The target is a DUF3081 domain-containing protein.

Target sequence: MQRLFWSEHVMKNELDVKQGLTVFNQVLSKGELQEGKYQWQGLTAWHDIDGYTCYLQHNQVLVTLMFHGKYATDYPNDDAWHQFMKKIKLVAQETSV

Starting nanobody sequence: QVQLVESGGGLVQPGGSLRLSCAASGFNIIFYIMYWVRQAPGKGPEWLSHMQWDPNLKKYTDSVKGRFTISRDNAKNTLYLQMNSLKPDDTAVYYCVAESWLEEGEYYWGQGTQVTVSS

Structure prediction before any mutation:
Amino acid sequence: MQRLFWSEHVMKNELDVKQGLTVFNQVLSKGELQEGKYQWQGLTAWHDIDGYTCYLQHNQVLVTLMFHGKYATDYPNDDAWHQFMKKIKLVAQETSV
Amino acid sequence: QVQLVESGGGLVQPGGSLRLSCAASGFNIIFYIMYWVRQAPGKGPEWLSHMQWDPNLKKYTDSVKGRFTISRDNAKNTLYLQMNSLKPDDTAVYYCVAESWLEEGEYYWGQGTQVTVSS
């Protein structure tokens, strides 16, 4: 019988897709284009040809932002996810100033 | 109150220019796909142009490419359509439409503004 640890589910923050899209735009605006992807401050961003799917990557964390506010995540562990979320919040704060 | 209000329509001679505006209130257009749609008498709606959440991602239908330019001013929360080299076939009611990128099923339509191209 498999048991889920309570703390793992309680501490996981949901992605604010609006904030994610804001940071994505900053990477595209300020970043350097390299092999079809923009890179800025340790973030890598790219999108499909029409702008309905946007990809945002930090280290081993990949977030796919999809039309109508859906998203998918691929990350190796909760620590990587936590660091990604801190990075996104930091970058969003810097752009608002 | 969410609103889209078009303006700038009117009567113009063939070859003339008009600039349509669409002022949005109650929401921030930077999180929406913005569209210009027109409906001519006796015809179905024609989706002319759109601008993604990223204003650099724009598309136009073939009938207006090179003549019409979609743009926006985020500080004014306003979408524009610059229409040049107008033809009688451009006569229609022009609508601004906002489709949420973030929430499925969230759409807003303006009331429309009449454009008439005639001698």

All structures and binding effects here are computed rather than measured, and may be mistaken.

## Mutant 1: E103K

For the E103K variant, predicted binding to the target improves. This CDR3 position only grazes target H68, whether it holds glutamate or lysine, so the contacts do not explain the gain. Reversing the charge may help through longer-range electrostatics. The mutant becomes the incumbent, the best design so far and the basis for further mutations.

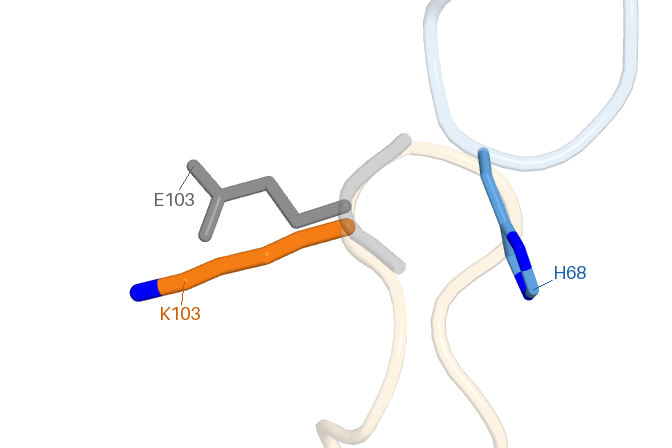
E103K beside target H68, with the old side chain in gray, the new one in orange and the target residue in blue. These views use one predicted model apiece and draw its polar contacts as dashes; some don't hold up in repeat predictions, and the text doesn't count them.

## Mutant 2: K103R

Carrying K103R, the binder is expected to attach with about equal firmness. Arginine keeps both the positive charge and the marginal contact with target H68, consistent with charge mattering more than shape here. The incumbent retains K103.

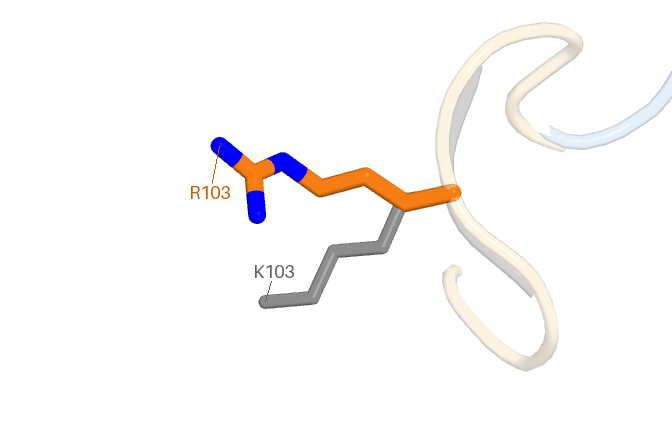
K103R, with no target residue near enough to be drawn.

## Mutant 3: E99L

With E99L, predicted binding goes down sharply. In the incumbent, E99 of CDR3 only brushes target F67 and H68, yet the leucine mutant cannot be placed reliably on the target. Such light contacts do not account for the loss; the glutamate may help maintain the loop's shape.

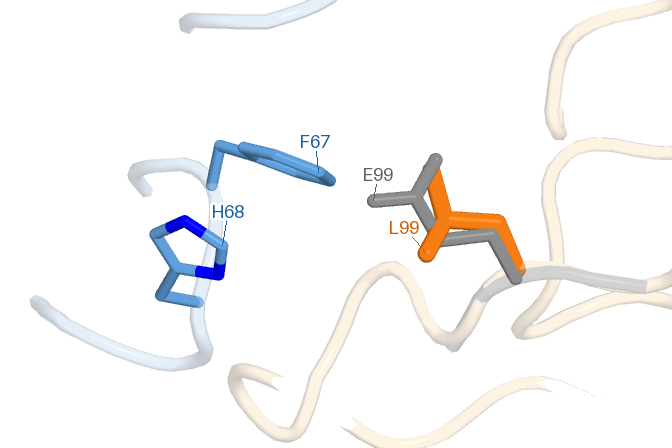
E99L with target F67 and H68.

## Mutant 4: W101V

Here W101V greatly lowers predicted binding. W101 in CDR3 packs against target L21, Y52, C54, L65, M66 and F67. It also hydrogen-bonds to the backbone of target G51, while its own backbone pairs with that of target H68 and G69. Valine yields no dependable model of the complex, probably because it is much too small to fill this largely hydrophobic site.

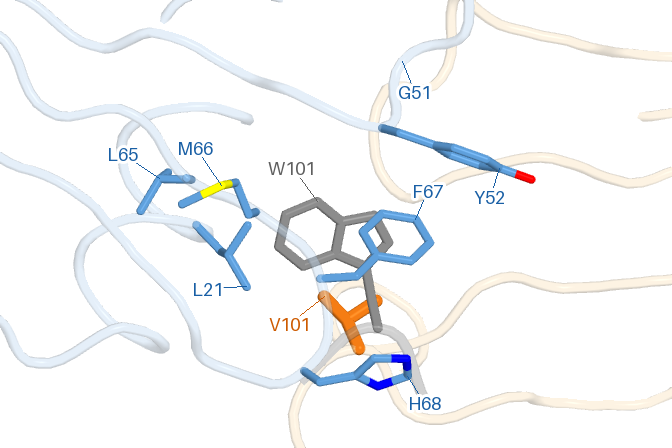
W101V among target L21, G51, Y52, L65, M66, F67 and H68.

## Mutant 5: W101M

For the W101M variant, modelled binding deteriorates severely. Methionine is longer and more flexible than valine, but again no convincing bound structure emerges. Hydrophobicity alone seems insufficient, since neither replacement offers tryptophan's broad ring or its hydrogen-bond donor. W101 stays.

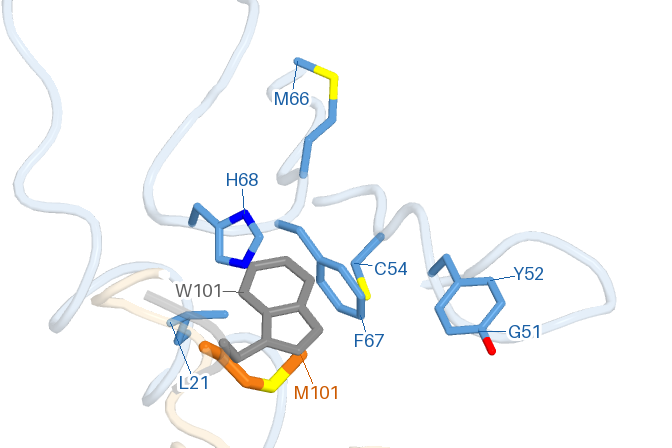
W101M among target L21, G51, Y52, C54, M66, F67 and H68.

## Mutant 6: I33W

Carrying I33W, the binder is predicted to attach less firmly. Isoleucine at this CDR1 position rests against target Y52 and F67, whereas tryptophan keeps only Y52. CDR2 also shifts: binder W53 meets target N25, cedes target L28 and H47 to binder D54, and loses its hydrogen bond to the target G51 backbone. The larger ring appears to disturb its surroundings, and I33 is retained.

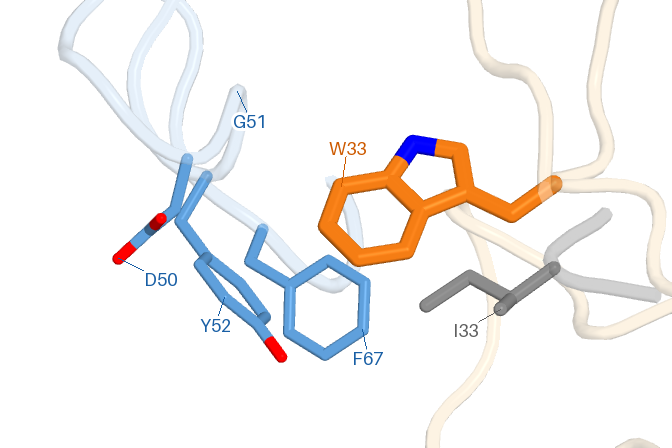
I33W with target D50, G51, Y52 and F67.

## Mutant 7: E104L

With E104L, computed binding falls steeply. E104 in CDR3 lies against target H68, and with leucine in its place the binder's position becomes uncertain. A polar side chain may suit this histidine neighbor better than a hydrocarbon does.

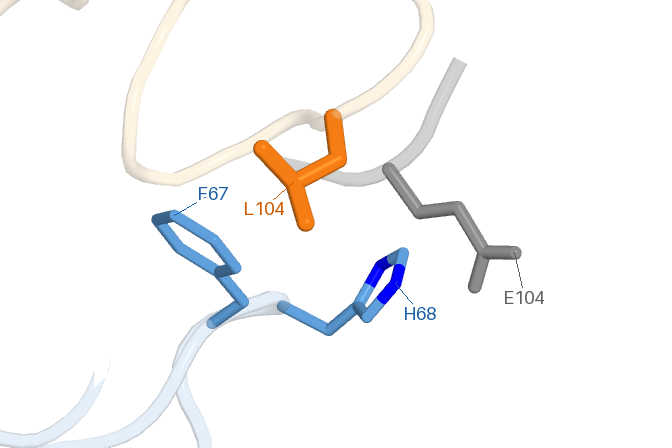
E104L with target F67 and H68.

## Mutant 8: L102G

Here L102G lowers predicted binding by a wide margin. L102 in CDR3 packs against target V17 and K18 and shares a main-chain hydrogen bond with target G69. The glycine mutant has no well-defined binding mode. Removing the side chain probably both sacrifices packing and loosens the loop beside binder W101.

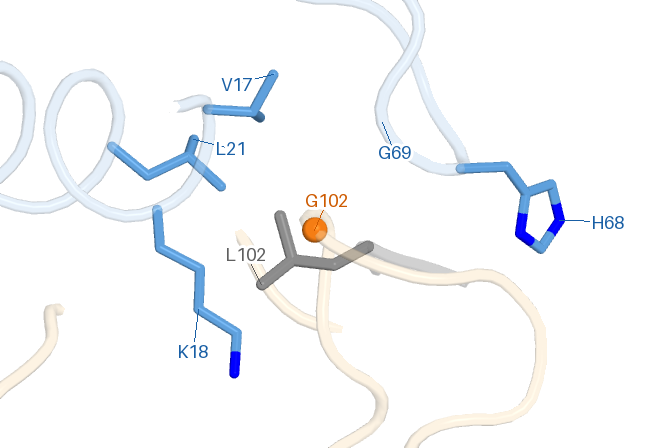
L102G with target V17, K18, L21, H68 and G69.

## Mutant 9: F31L

For the F31L variant, binding is expected to deteriorate greatly. F31 in CDR1 sits against K18 and L21 on a target helix, and leucine gives no trustworthy complex. Both side chains are hydrophobic, which suggests that the size or flat face of the ring matters.

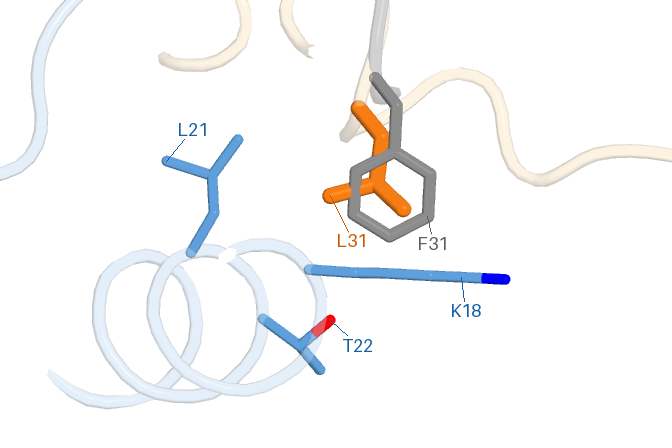
F31L with target K18, L21 and T22.

## Mutant 10: E99F

Carrying E99F, the binder is predicted to attach far less firmly. An aromatic ring could in principle build on glutamate's faint contacts with target F67 and H68, but no reliable complex results. Both hydrophobic replacements fare badly, pointing to a role for the charge or polarity of E99.

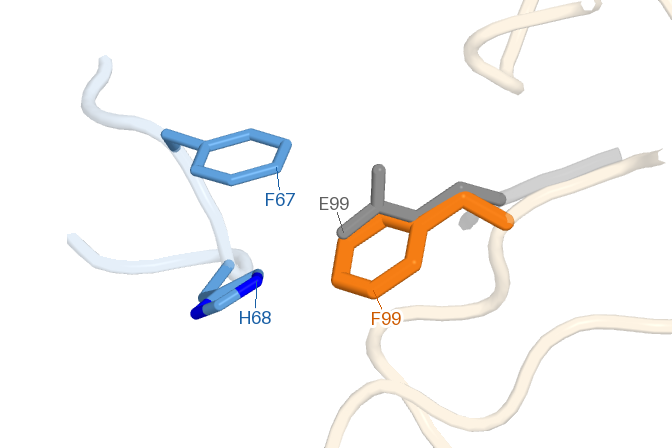
E99F laid onto the incumbent's pose, with target F67 and H68.

## Mutant 11: E104H

With E104H, predicted binding goes down. Histidine packs against target H68 as glutamate does, so no lost contact explains the decline. The penalty is milder than with leucine, as might be expected if polarity helps and a negative charge helps more. The incumbent keeps E104.

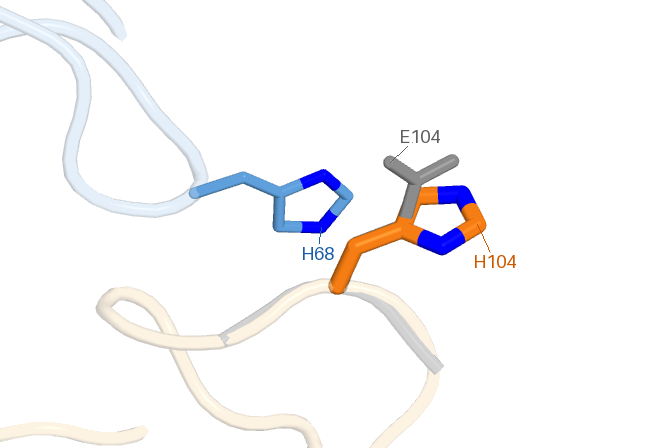
E104H beside target H68.

## Mutant 12: L102A

Here L102A lowers modelled binding. Alanine still touches target K18 but gives up target V17 and the main-chain hydrogen bond to target G69, although binder W101 now reaches V17. The order of leucine, then alanine, then glycine suggests that side-chain bulk helps seat this stretch of CDR3. L102 stays.

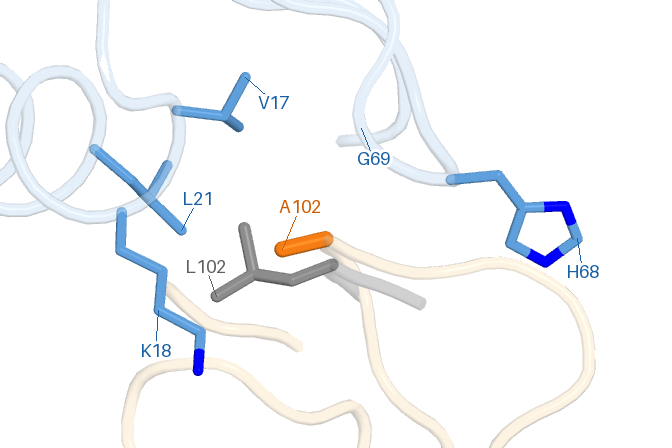
L102A with target V17, K18, L21, H68 and G69.

## Mutant 13: D54L

For the D54L variant, predicted binding improves. Aspartate at this CDR2 position only skims target L28 and H47, whereas leucine packs against target F24 and H47. Next door, binder W53 gains target L21 and N25 while losing L28, H47 and its hydrogen bond to the G51 backbone. Binder E99 also settles against target F67.

A nonpolar side chain plausibly suits these target rings better than a carboxylate does, though the surrounding adjustments may contribute. The new incumbent carries E103K and D54L.

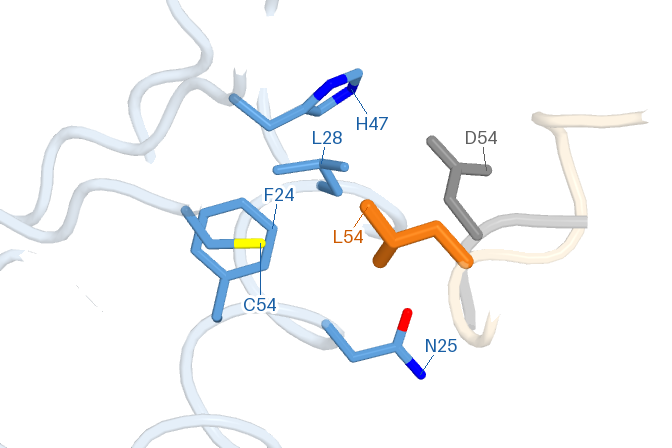
D54L with target F24, N25, L28, H47 and C54.

## Mutant 14: P55V

Carrying P55V, the binder is expected to hold the target less firmly. P55 in CDR2 has no consistent target contact, while valine meets target F24, L28, H47 and G51. Binder W53 and L54 gain backbone hydrogen bonds to target N25, and L54 reaches target L21. However, W53 loses its packing against target L21, F24 and C54. Proline may shape the loop so as to seat that tryptophan, a role the added contacts apparently cannot replace. P55 is retained.

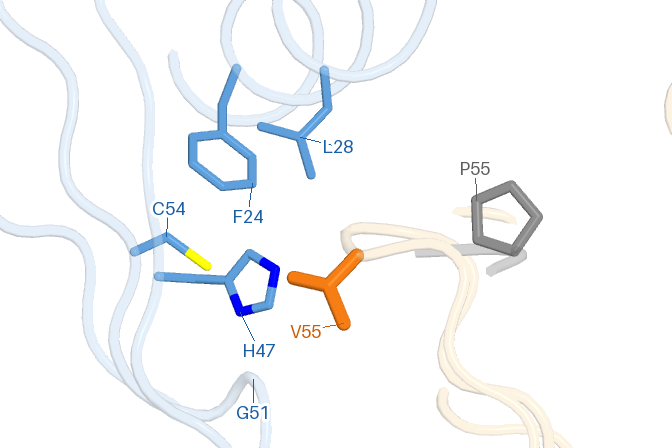
P55V with target F24, L28, H47, G51 and C54, the old binder laid onto the new pose.

## Mutant 15: Q52M

With Q52M, computed binding drops sharply. Binder Q52 in CDR2 hydrogen-bonds to the backbone of target D50 and lies against target G51. Methionine touches target G51 and Y52 but lacks the amide for that bond. Binder W101 also loses its hydrogen bond to target G51, and binder E99 its packing against target F67. The glutamine therefore seems to help align both CDR2 and CDR3 with the target, and it stays.

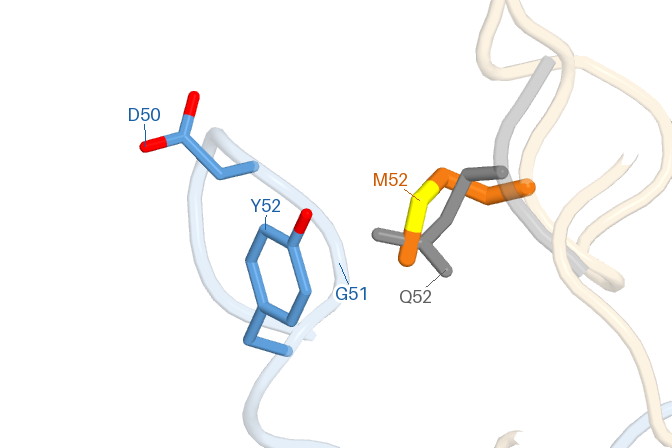
Q52M with target D50, G51 and Y52.

## Mutant 16: I30T

Here I30T raises predicted binding. Isoleucine at this CDR1 position makes no persistent contact, whereas threonine lightly touches target N25, and binder Q52 gains packing against target Y52. A smaller, polar residue may sit more comfortably near the asparagine, though such modest changes leave the cause uncertain. I30T joins D54L and E103K in the incumbent.

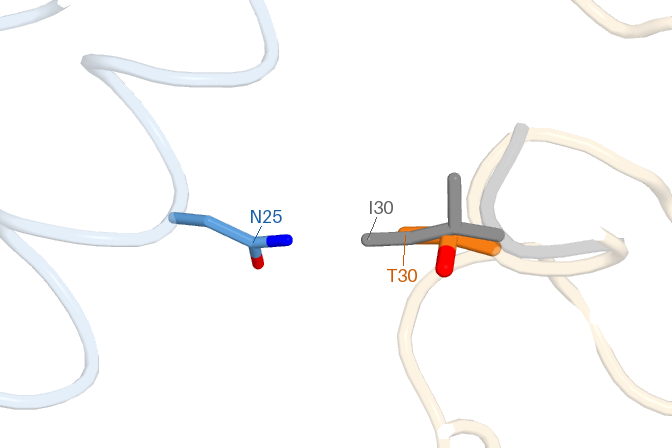
I30T beside target N25.

## Mutant 17: K103R

For the K103R variant of this incumbent, predicted binding remains essentially unchanged. As before, either basic residue only grazes target H68, and lysine is kept.

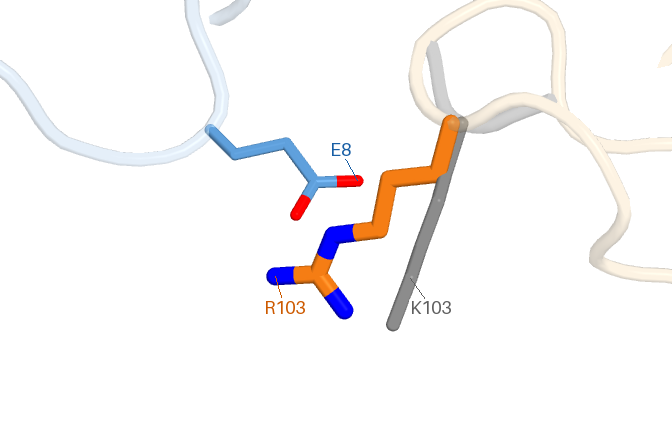
K103R with target E8.

## Mutant 18: F31D

Carrying F31D, the binder is predicted to attach much less firmly. F31 now covers target K18, L21 and T22, and aspartate leaves the binder without a credible bound position. Any attraction to target K18 seems unable to make up for the missing ring, in agreement with F31L.

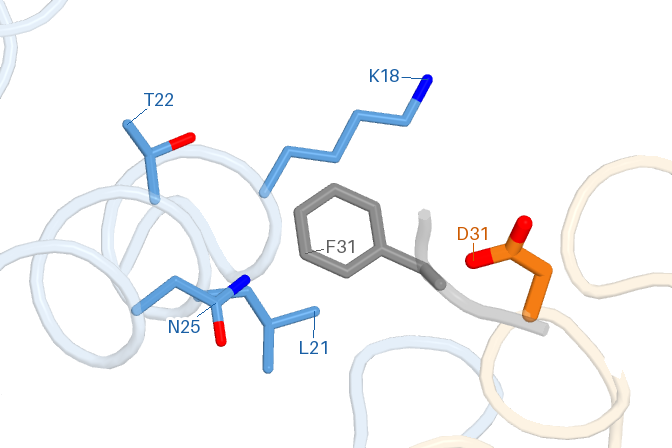
F31D with target K18, L21, T22 and N25.

## The resulting design

The best design overall combines I30T, D54L and E103K. It is predicted to bind far better than the starting nanobody, and its interface is modelled with confidence.

Final sequence: QVQLVESGGGLVQPGGSLRLSCAASGFNITFYIMYWVRQAPGKGPEWLSHMQWLPNLKKYTDSVKGRFTISRDNAKNTLYLQMNSLKPDDTAVYYCVAESWLKEGEYYWGQGTQVTVSS

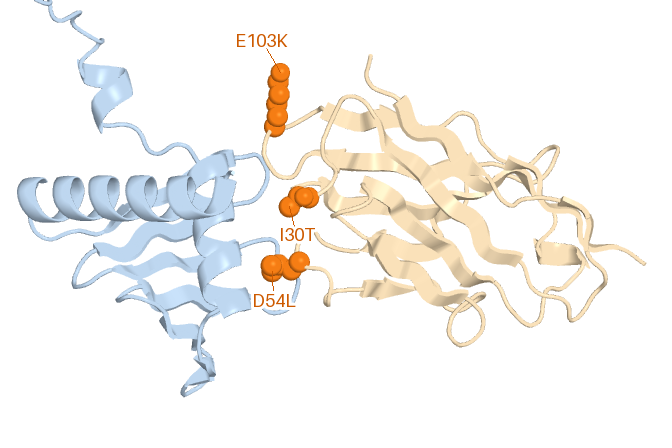
The whole final complex, with the target in pale blue, the binder in pale orange and the side chains changed by I30T, D54L and E103K as orange spheres.

The predictions favor a binder built around large nonpolar side chains. W101 lies among target L21, Y52 and L65 to F67, while F31, W53 and L102 cover the helical target residues from V17 to N25. Binder I33 fits against target Y52 and F67, and leucine at binder position 54 adds packing against target F24 and H47.

Polar interactions appear to align this core. The backbone of binder W101 and L102 pairs with target H68 and G69, and the amide of binder Q52 bonds to the target D50 backbone. Binder K59 forms a salt bridge with that same aspartate, although no mutant tests it. Elsewhere on the binder, the predictions favor threonine at 30, proline at 55, glutamate at 99 and 104, and lysine or arginine at 103.

They disfavor replacing the rings at binder positions 31 and 101, shrinking 102, crowding 33 with tryptophan, removing the amide at 52, or making 99 or 104 hydrophobic. They also disfavor gaining CDR2 contacts at the cost of the packing between binder W53 and target L21, F24 and C54.